Substitutions in a minibinder against a Nitrospirota universal stress protein

The target is a universal stress protein from Nitrospirota. Its site comprises a strand near the C-terminus, a neighbouring helix and the surrounding loops.

Target sequence: MTPRRILVATDFSECSNDAIESAVGLAACFSAELFLLHVFEPPFYTLEGREARIHPEVDRWVRELREKESKKLDGKVEAVKRQGVNVRPYFKEGSPLVEILKVAEEIGADLVVLGTHGRTGMDRFVMGSVAERVTRKAPCSVLIIREKHPGGG

Starting 70-residue minibinder: MVIIRVSPDGEVEITDKEEYERYFKEHTVEDIIKILKVAMPKKIPITLVARPRSPEDIEELRRRLKELAQ

Here is the predicted structure of the unmutated complex.
Amino acid sequence: MTPRRILVATDFSECSNDAIESAVGLAACFSAELFLLHVFEPPFYTLEGREARIHPEVDRWVRELREKESKKLDGKVEAVKRQGVNVRPYFKEGSPLVEILKVAEEIGADLVVLGTHGRTGMDRFVMGSVAERVTRKAPCSVLIIREKHPGGG
Amino acid sequence: MVIIRVSPDGEVEITDKEEYERYFKEHTVEDIIKILKVAMPKKIPITLVARPRSPEDIEELRRRLKELAQ
């Protein structure tokens, strides 16, 4: 079955930019709709979930950061539209693993495109864990774009 | 399903793996090859996890991937 709905996730890193470039090429190749997802991870969400936001000043700061990342997503969407690709933004809040899987199921994704984060050695393990878990649980094919190694890595 | 890894130097490895999910969407050999052709020219490591329609498609993929690696 030809891919018609392609989900790509971005955290605004270089590796996720490579994933977007590949997803744009695929969307053009298959005449597919591209869904560009960003998952905002609010600071302190691991303390006690949403209830950890008990200070009004922290809530304001988190809201401002959320808005900043929303604007970054809008910029990416506009850049993709200029390449002639049918793209829709998805801005979610929470855990990347959970939200990527939820959106993939929600849109009926035929392909999920992810980048692995690996600008430092420790980041490789964290991002690899999310990508690995998505491949195990995704309802569709997963294309993983790995970080270029500057030699020895 | 299959895991297809492409190294930066263009070497291609295919591994046949047991399914993770029952409702995993299937792709044709031709669509899998198209995905790889779009992603490979960036000369970065890629991994594609996909489900071909049948074991016969896996054998065809092995043949097509050898050609692609040349």

Binder residues 45–49 pair with the target's backbone along Val142–Arg146, a binder helix lies against target Leu26, Cys29 and Phe30, and the preceding binder loop reaches target Asp110 and Pro139. All structures and binding outcomes here are computed predictions, not measurements. Each mutant is made from the baseline, the best design so far, and its substitutions are carried forward only if predicted binding improves.

1. F24R/K42R replaces binder Phe24, which rests on target Pro139–Ser141, and Lys42, which forms a salt bridge with target Glu21. The mutant's predicted affinity rises above that of the start, making it the baseline. Arg42 bridges to target Asp18 as well as Glu21, while Arg24 only grazes Pro139. The added charge pairing may help, but neither substitution is isolated.

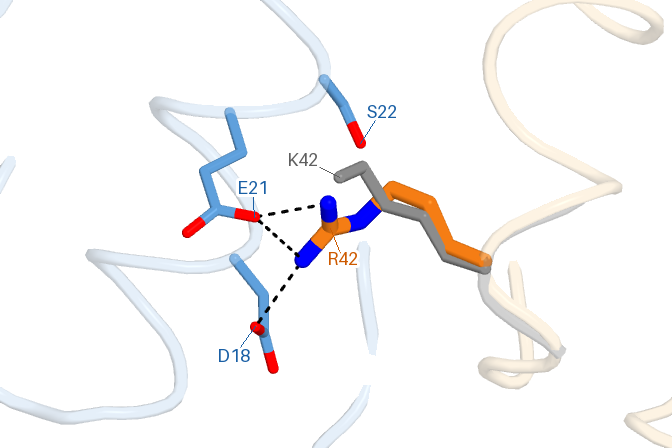
K42R beside target Asp18, Glu21 and Ser22, with the old side chain gray, the new one orange and target residues blue. These views use one predicted model apiece and draw its polar contacts as dashes; only those that persist from model to model count as bonds in the text.

2. H27M/K43G changes binder loop residues His27, hydrogen-bonded to target Met1, Asp110 and Ser141, and Lys43, which has no stable contact. Predicted affinity improves, and this becomes the baseline. Met27 lies against target Ser141, and binder Arg24 now hydrogen-bonds to the target backbone at Thr135 and Cys140. A better-seated loop may outweigh the lost histidine bonds.

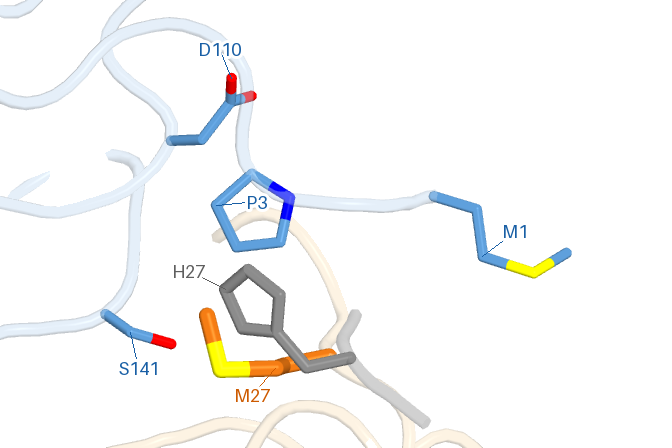
H27M with target Met1, Pro3, Asp110 and Ser141.

3. Y23F/I46L alters binder Tyr23, which skims target Pro139, and strand residue Ile46, which contacts target Leu143. The modelled interaction is about as strong as the baseline's. Leu46 keeps that contact, suggesting that either aliphatic shape fits.

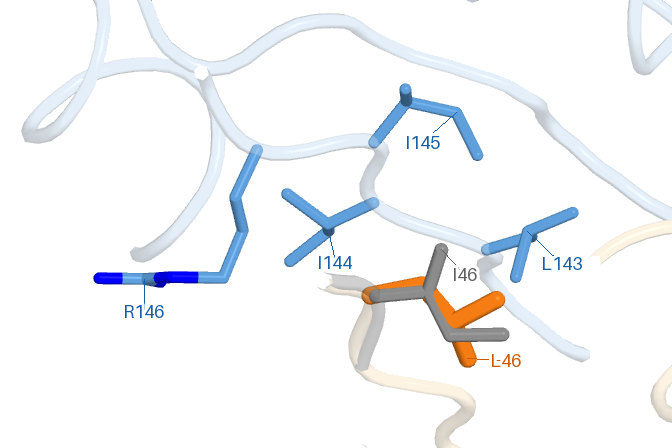
I46L with target Leu143 through Arg146.

4. E21D/I35Y replaces binder Glu21, which touches target Lys137, and helix residue Ile35, nestled among target Leu26, Phe30, Leu111 and Leu143. With these substitutions, predicted binding weakens. Asp21 has no lasting contact, and Tyr35 reaches target Pro3 but loses Leu143. The ring may fit this hydrophobic patch poorly, although the shorter acid could also contribute.

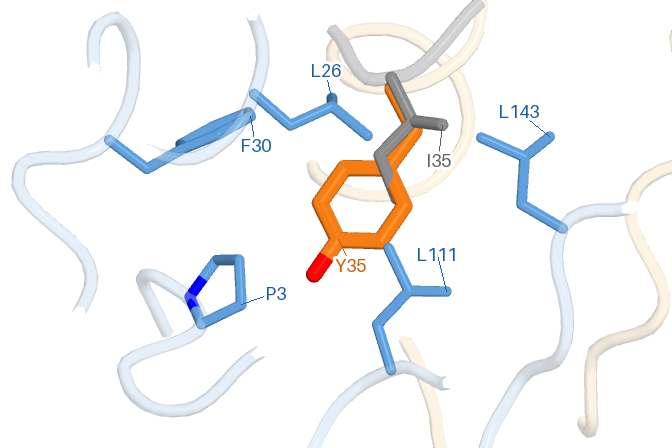
I35Y with target Pro3, Leu26, Phe30, Leu111 and Leu143.

5. E21Q/R42K changes binder Glu21, beside target Lys137, and Arg42, paired with target Asp18 and Glu21. The computed result is essentially unaltered binding. Gln21 makes only marginal contact, while Lys42 keeps the salt bridge to target Glu21, so the one to Asp18 appears dispensable.

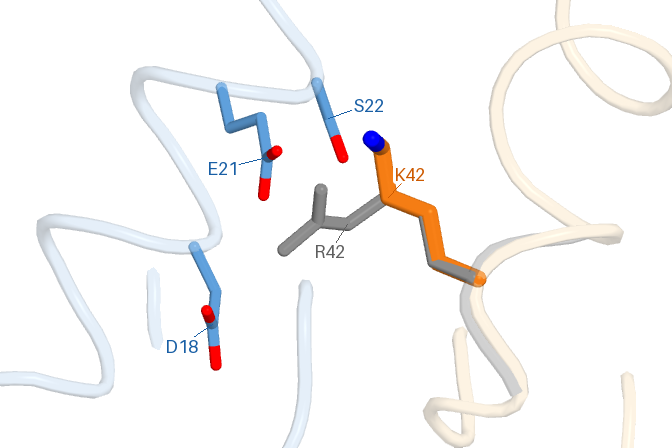
R42K with target Asp18, Glu21 and Ser22.

6. R24H/M27Y replaces binder Arg24, bonded to the target backbone at Thr135 and Cys140, and Met27, against target Ser141. Predicted affinity sinks far below the baseline. His24 merely brushes target Pro139, while Tyr27 contacts target Pro3, Asp110 and Ser141. Histidine may be too short to make arginine's bonds, and tyrosine may disturb binder Asp31, which loses its packing.

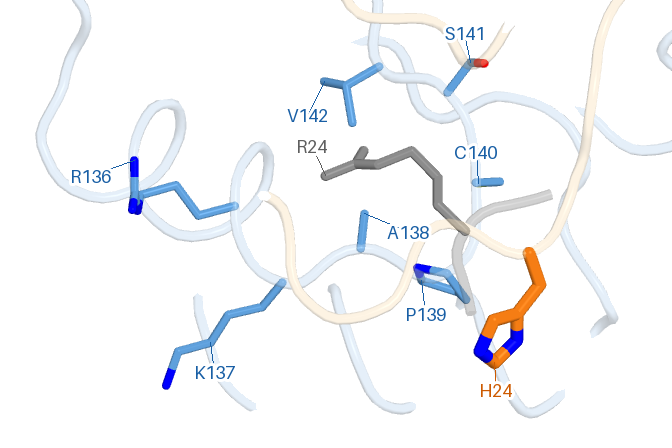
R24H with target Arg136 through Val142.

7. R24Y alone replaces the same backbone-bonding arginine. The baseline's predicted affinity is retained. Tyr24 keeps the hydrogen bond to target Thr135 and lies against Ala138, Cys140 and Ser141. Reach and a hydrogen-bond donor therefore seem to matter more here than positive charge.

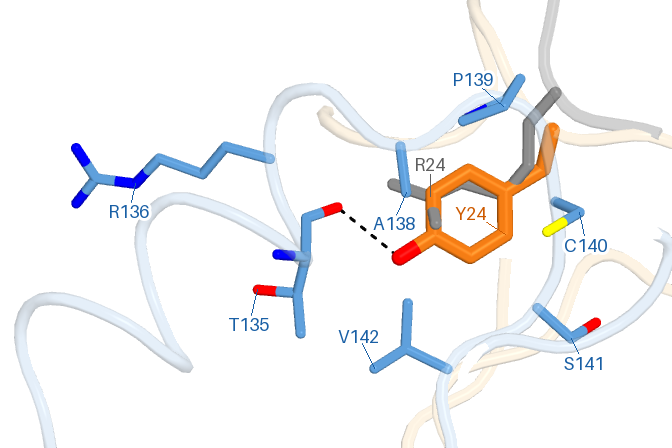
R24Y with target Thr135, Ala138, Cys140 and Ser141.

8. L48W/R53L changes binder strand residue Leu48, which rests on target Leu143, and loop residue Arg53, scarcely touching target Met1. Relative to the baseline, the modelled interaction is much weaker. The binder adopts a different pose, with Trp48 against target Leu111, Val142 and Leu143, and Leu53 against target Ser22 and Leu26. The indole may be too bulky for the original arrangement.

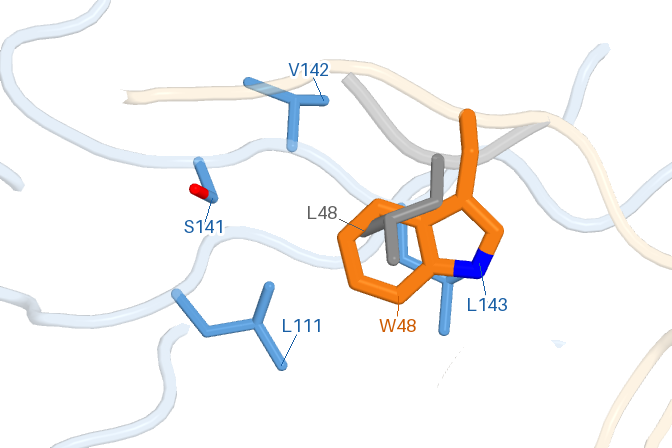
L48W with target Leu111 and Ser141 through Leu143.

9. G43L/L48F replaces binder Gly43, which grazes target Lys148, and Leu48, on target Leu143. When the pair is introduced, predicted binding weakens. Leu43 stays peripheral, while Phe48 spreads over target Ser141–Leu143 and binder Ile35 loses Leu143. The ring plausibly crowds the helix away from that residue.

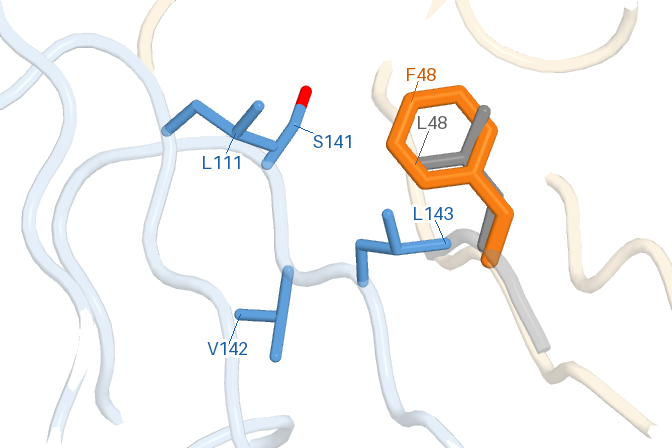
L48F with target Leu111 and Ser141 through Leu143.

10. R42K/L48Y alters binder Arg42, paired with target Asp18 and Glu21, and again Leu48, on target Leu143. It produces weaker predicted binding. Lys42 makes no stable contact, and although Tyr48 hydrogen-bonds to target Ser141, binder Met27 loses Ser141 and Ile35 loses Leu143. Since mutant 5 tolerates R42K, aromatic crowding is the likelier cause.

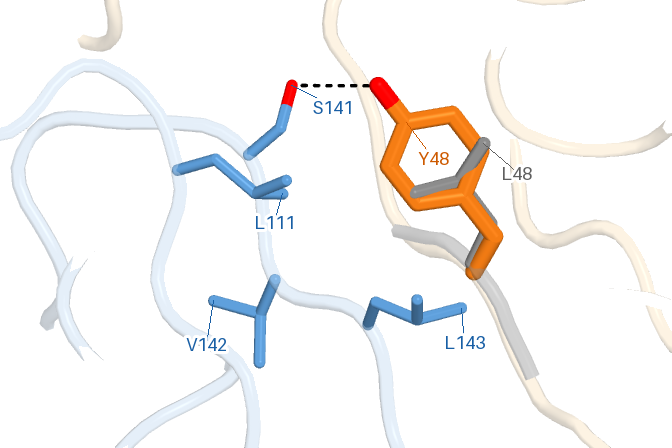
L48Y with target Leu111 and Ser141 through Leu143.

11. A50I enlarges binder Ala50, a strand residue in marginal contact with target Ser141. Predicted affinity falls below the baseline. Ile50 gains no contact, while binder Met27 loses Ser141 and Lys25 loses target Ala109 and Cys140. The added bulk seems to unsettle that binder loop.

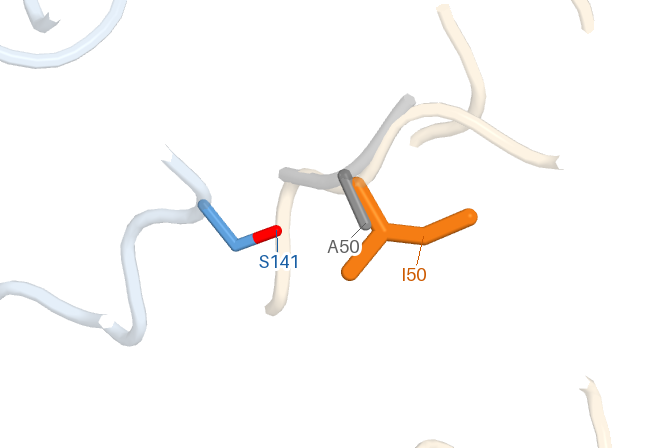
A50I with target Ser141.

12. V38P/L48I replaces binder Val38, against target Gly25, Leu26 and Cys29, and Leu48, on target Leu143. Predicted affinity is greatly diminished. The binder cannot be placed reliably, so no contacts explain the result. Proline probably disrupts the binder helix, though L48I may share the cost.

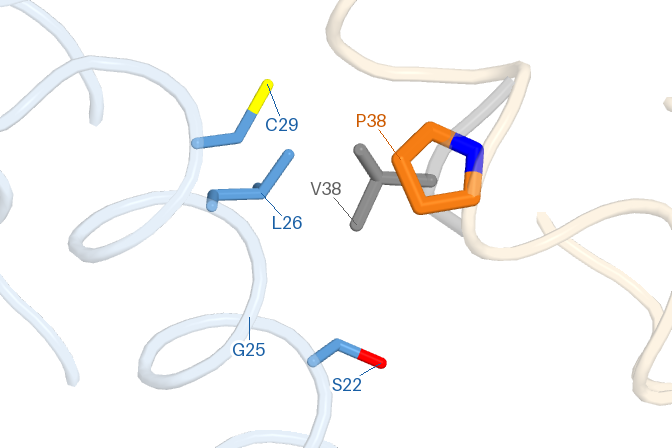
V38P with target Ser22, Gly25, Leu26 and Cys29.

13. R24K/M27L changes binder Arg24, bonded to target Thr135 and Cys140, and Met27, on target Ser141. The modelled interaction is weaker than the baseline's. Leu27 touches target Pro3 and Ser141, but Lys24 bonds only through its backbone, to target Pro139, and binder Lys25 loses contacts. Binder Tyr23 takes over the Thr135 bond, apparently without compensating for the rearranged loop.

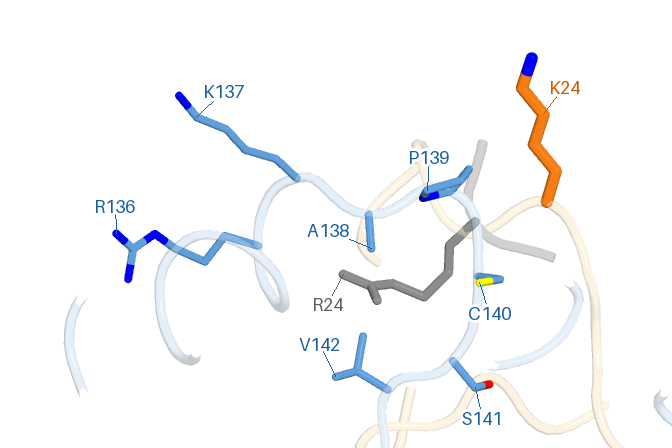
R24K with target Arg136 through Val142.

14. R24F/P45R replaces binder Arg24, with its bonds to the target backbone, and Pro45, which pairs with target Arg146. With these changes, computed binding weakens. Arg45 keeps proline's contacts, while Phe24 rests on target Pro139 and Cys140 without hydrogen bonds. The missing donor, the loss of proline's rigidity or repulsion from Arg146 could be responsible.

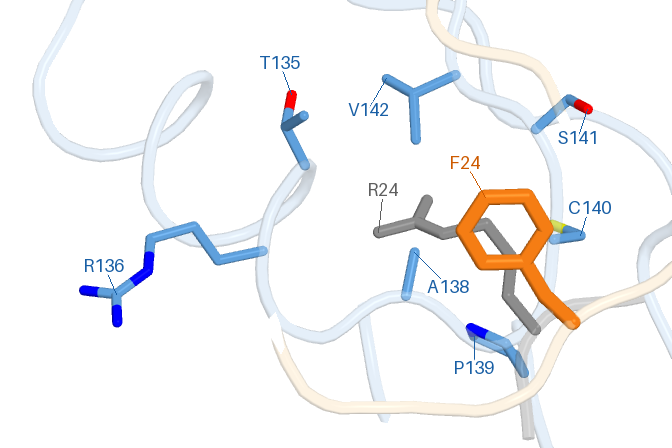
R24F with target Thr135, Pro139 and Cys140.

15. Y23I/R42K alters binder Tyr23, skimming target Pro139, and Arg42, paired with target Asp18 and Glu21. The predicted result is weaker binding. Ile23 meets target Cys140, binder Arg24 loses its bonds to Thr135 and Cys140, and Lys42 forms no salt bridge. Given mutant 5, displacement of Arg24 is the more plausible explanation.

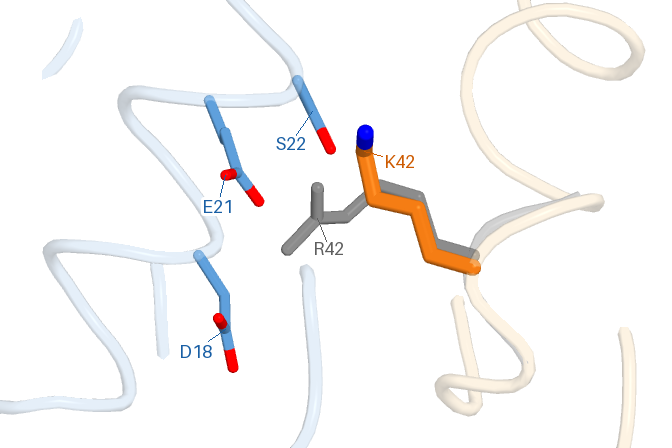
R42K with target Asp18, Glu21 and Ser22.

16. K25A/R42E replaces binder Lys25, which pairs with target Asp110 and bonds to the backbone of Gly108 and Ala109, and Arg42, paired with target Asp18 and Glu21. Predicted affinity drops far below the baseline. Ala25 hardly reaches the target, and Glu42 has no stable contact. Each substitution removes a positive charge facing acidic residues, and Glu42 probably adds repulsion, but their effects cannot be separated.

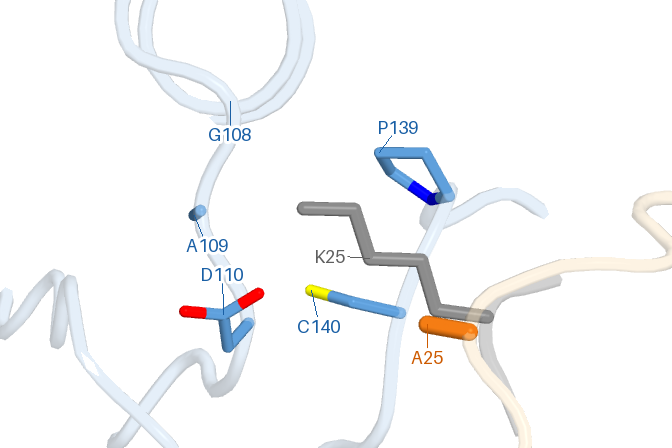
K25A with target Gly108, Ala109, Asp110, Pro139 and Cys140.

17. I35F/A50S changes binder Ile35, in the target's hydrophobic patch, and Ala50, near target Ser141. Predicted affinity is sharply diminished. Ser50 hydrogen-bonds to Ser141, while Phe35 trades target Leu143 for Pro3 and binder Lys34 loses target Cys29. The resemblance to mutant 4 suggests that a ring at position 35 shifts the helix, though serine may contribute.

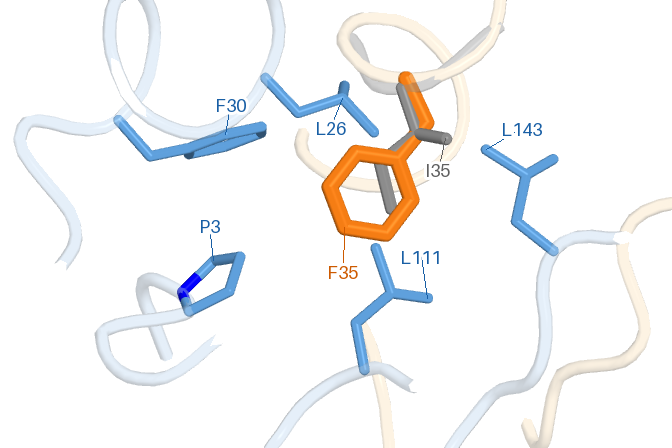
I35F with target Pro3, Leu26, Phe30, Leu111 and Leu143.

18. I44N replaces binder loop residue Ile44, which lies against target Asp18. The modelled interaction is stronger, and the substitution is kept. Asn44 hydrogen-bonds to Asp18 and the backbone of target Arg146, and contacts Ile145 and Lys148. Binder Arg42 gives up its salt bridges but gains a backbone hydrogen bond to target Lys148. An amide likely suits these polar surroundings better than a hydrocarbon.

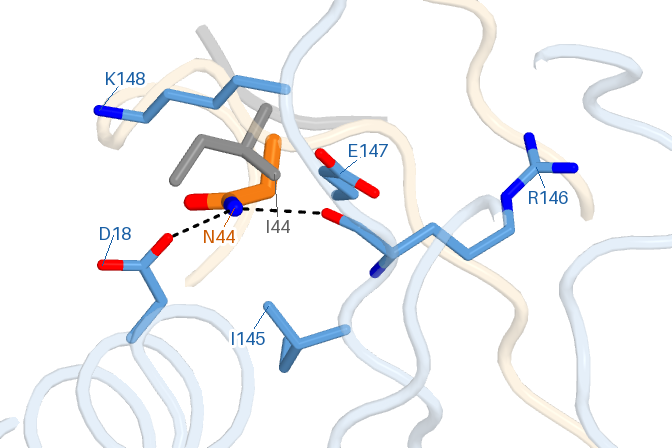
I44N with target Asp18 and Ile145 through Lys148.

The best design carries F24R/H27M/K42R/K43G/I44N. Its interface is confidently modelled, and its predicted binding is far better than that of the start.

Final sequence: MVIIRVSPDGEVEITDKEEYERYRKEMTVEDIIKILKVAMPRGNPITLVARPRSPEDIEELRRRLKELAQ

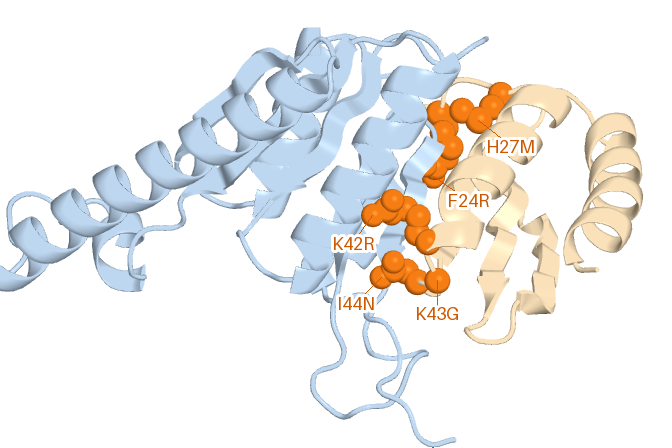
The final complex, with the target pale blue, the binder pale orange and side chains that differ from the start as orange spheres.

The predictions favor an aliphatic centre with polar contacts on either side. Binder residues 45–49 pair with the target strand, with isoleucine or leucine at 46 and leucine at 48 against target Leu143, while binder Ile35 and Val38 cover the patch around target Leu26. In the binder loop, they favor a long donor at 24, arginine or tyrosine, that reaches the backbone of target Thr135, lysine at 25 facing target Asp110, and methionine at 27. On the other side, they favor asparagine at 44 beside target Asp18, with glycine at 43 and arginine, or sometimes lysine, at 42; the methionine and glycine are supported only as a pair. Isoleucine at 50 is disfavored. So, on the evidence of paired substitutions, are aromatic rings at 35 and 48, proline at 38, and loss of the positive charge at 25 together with an acid at 42.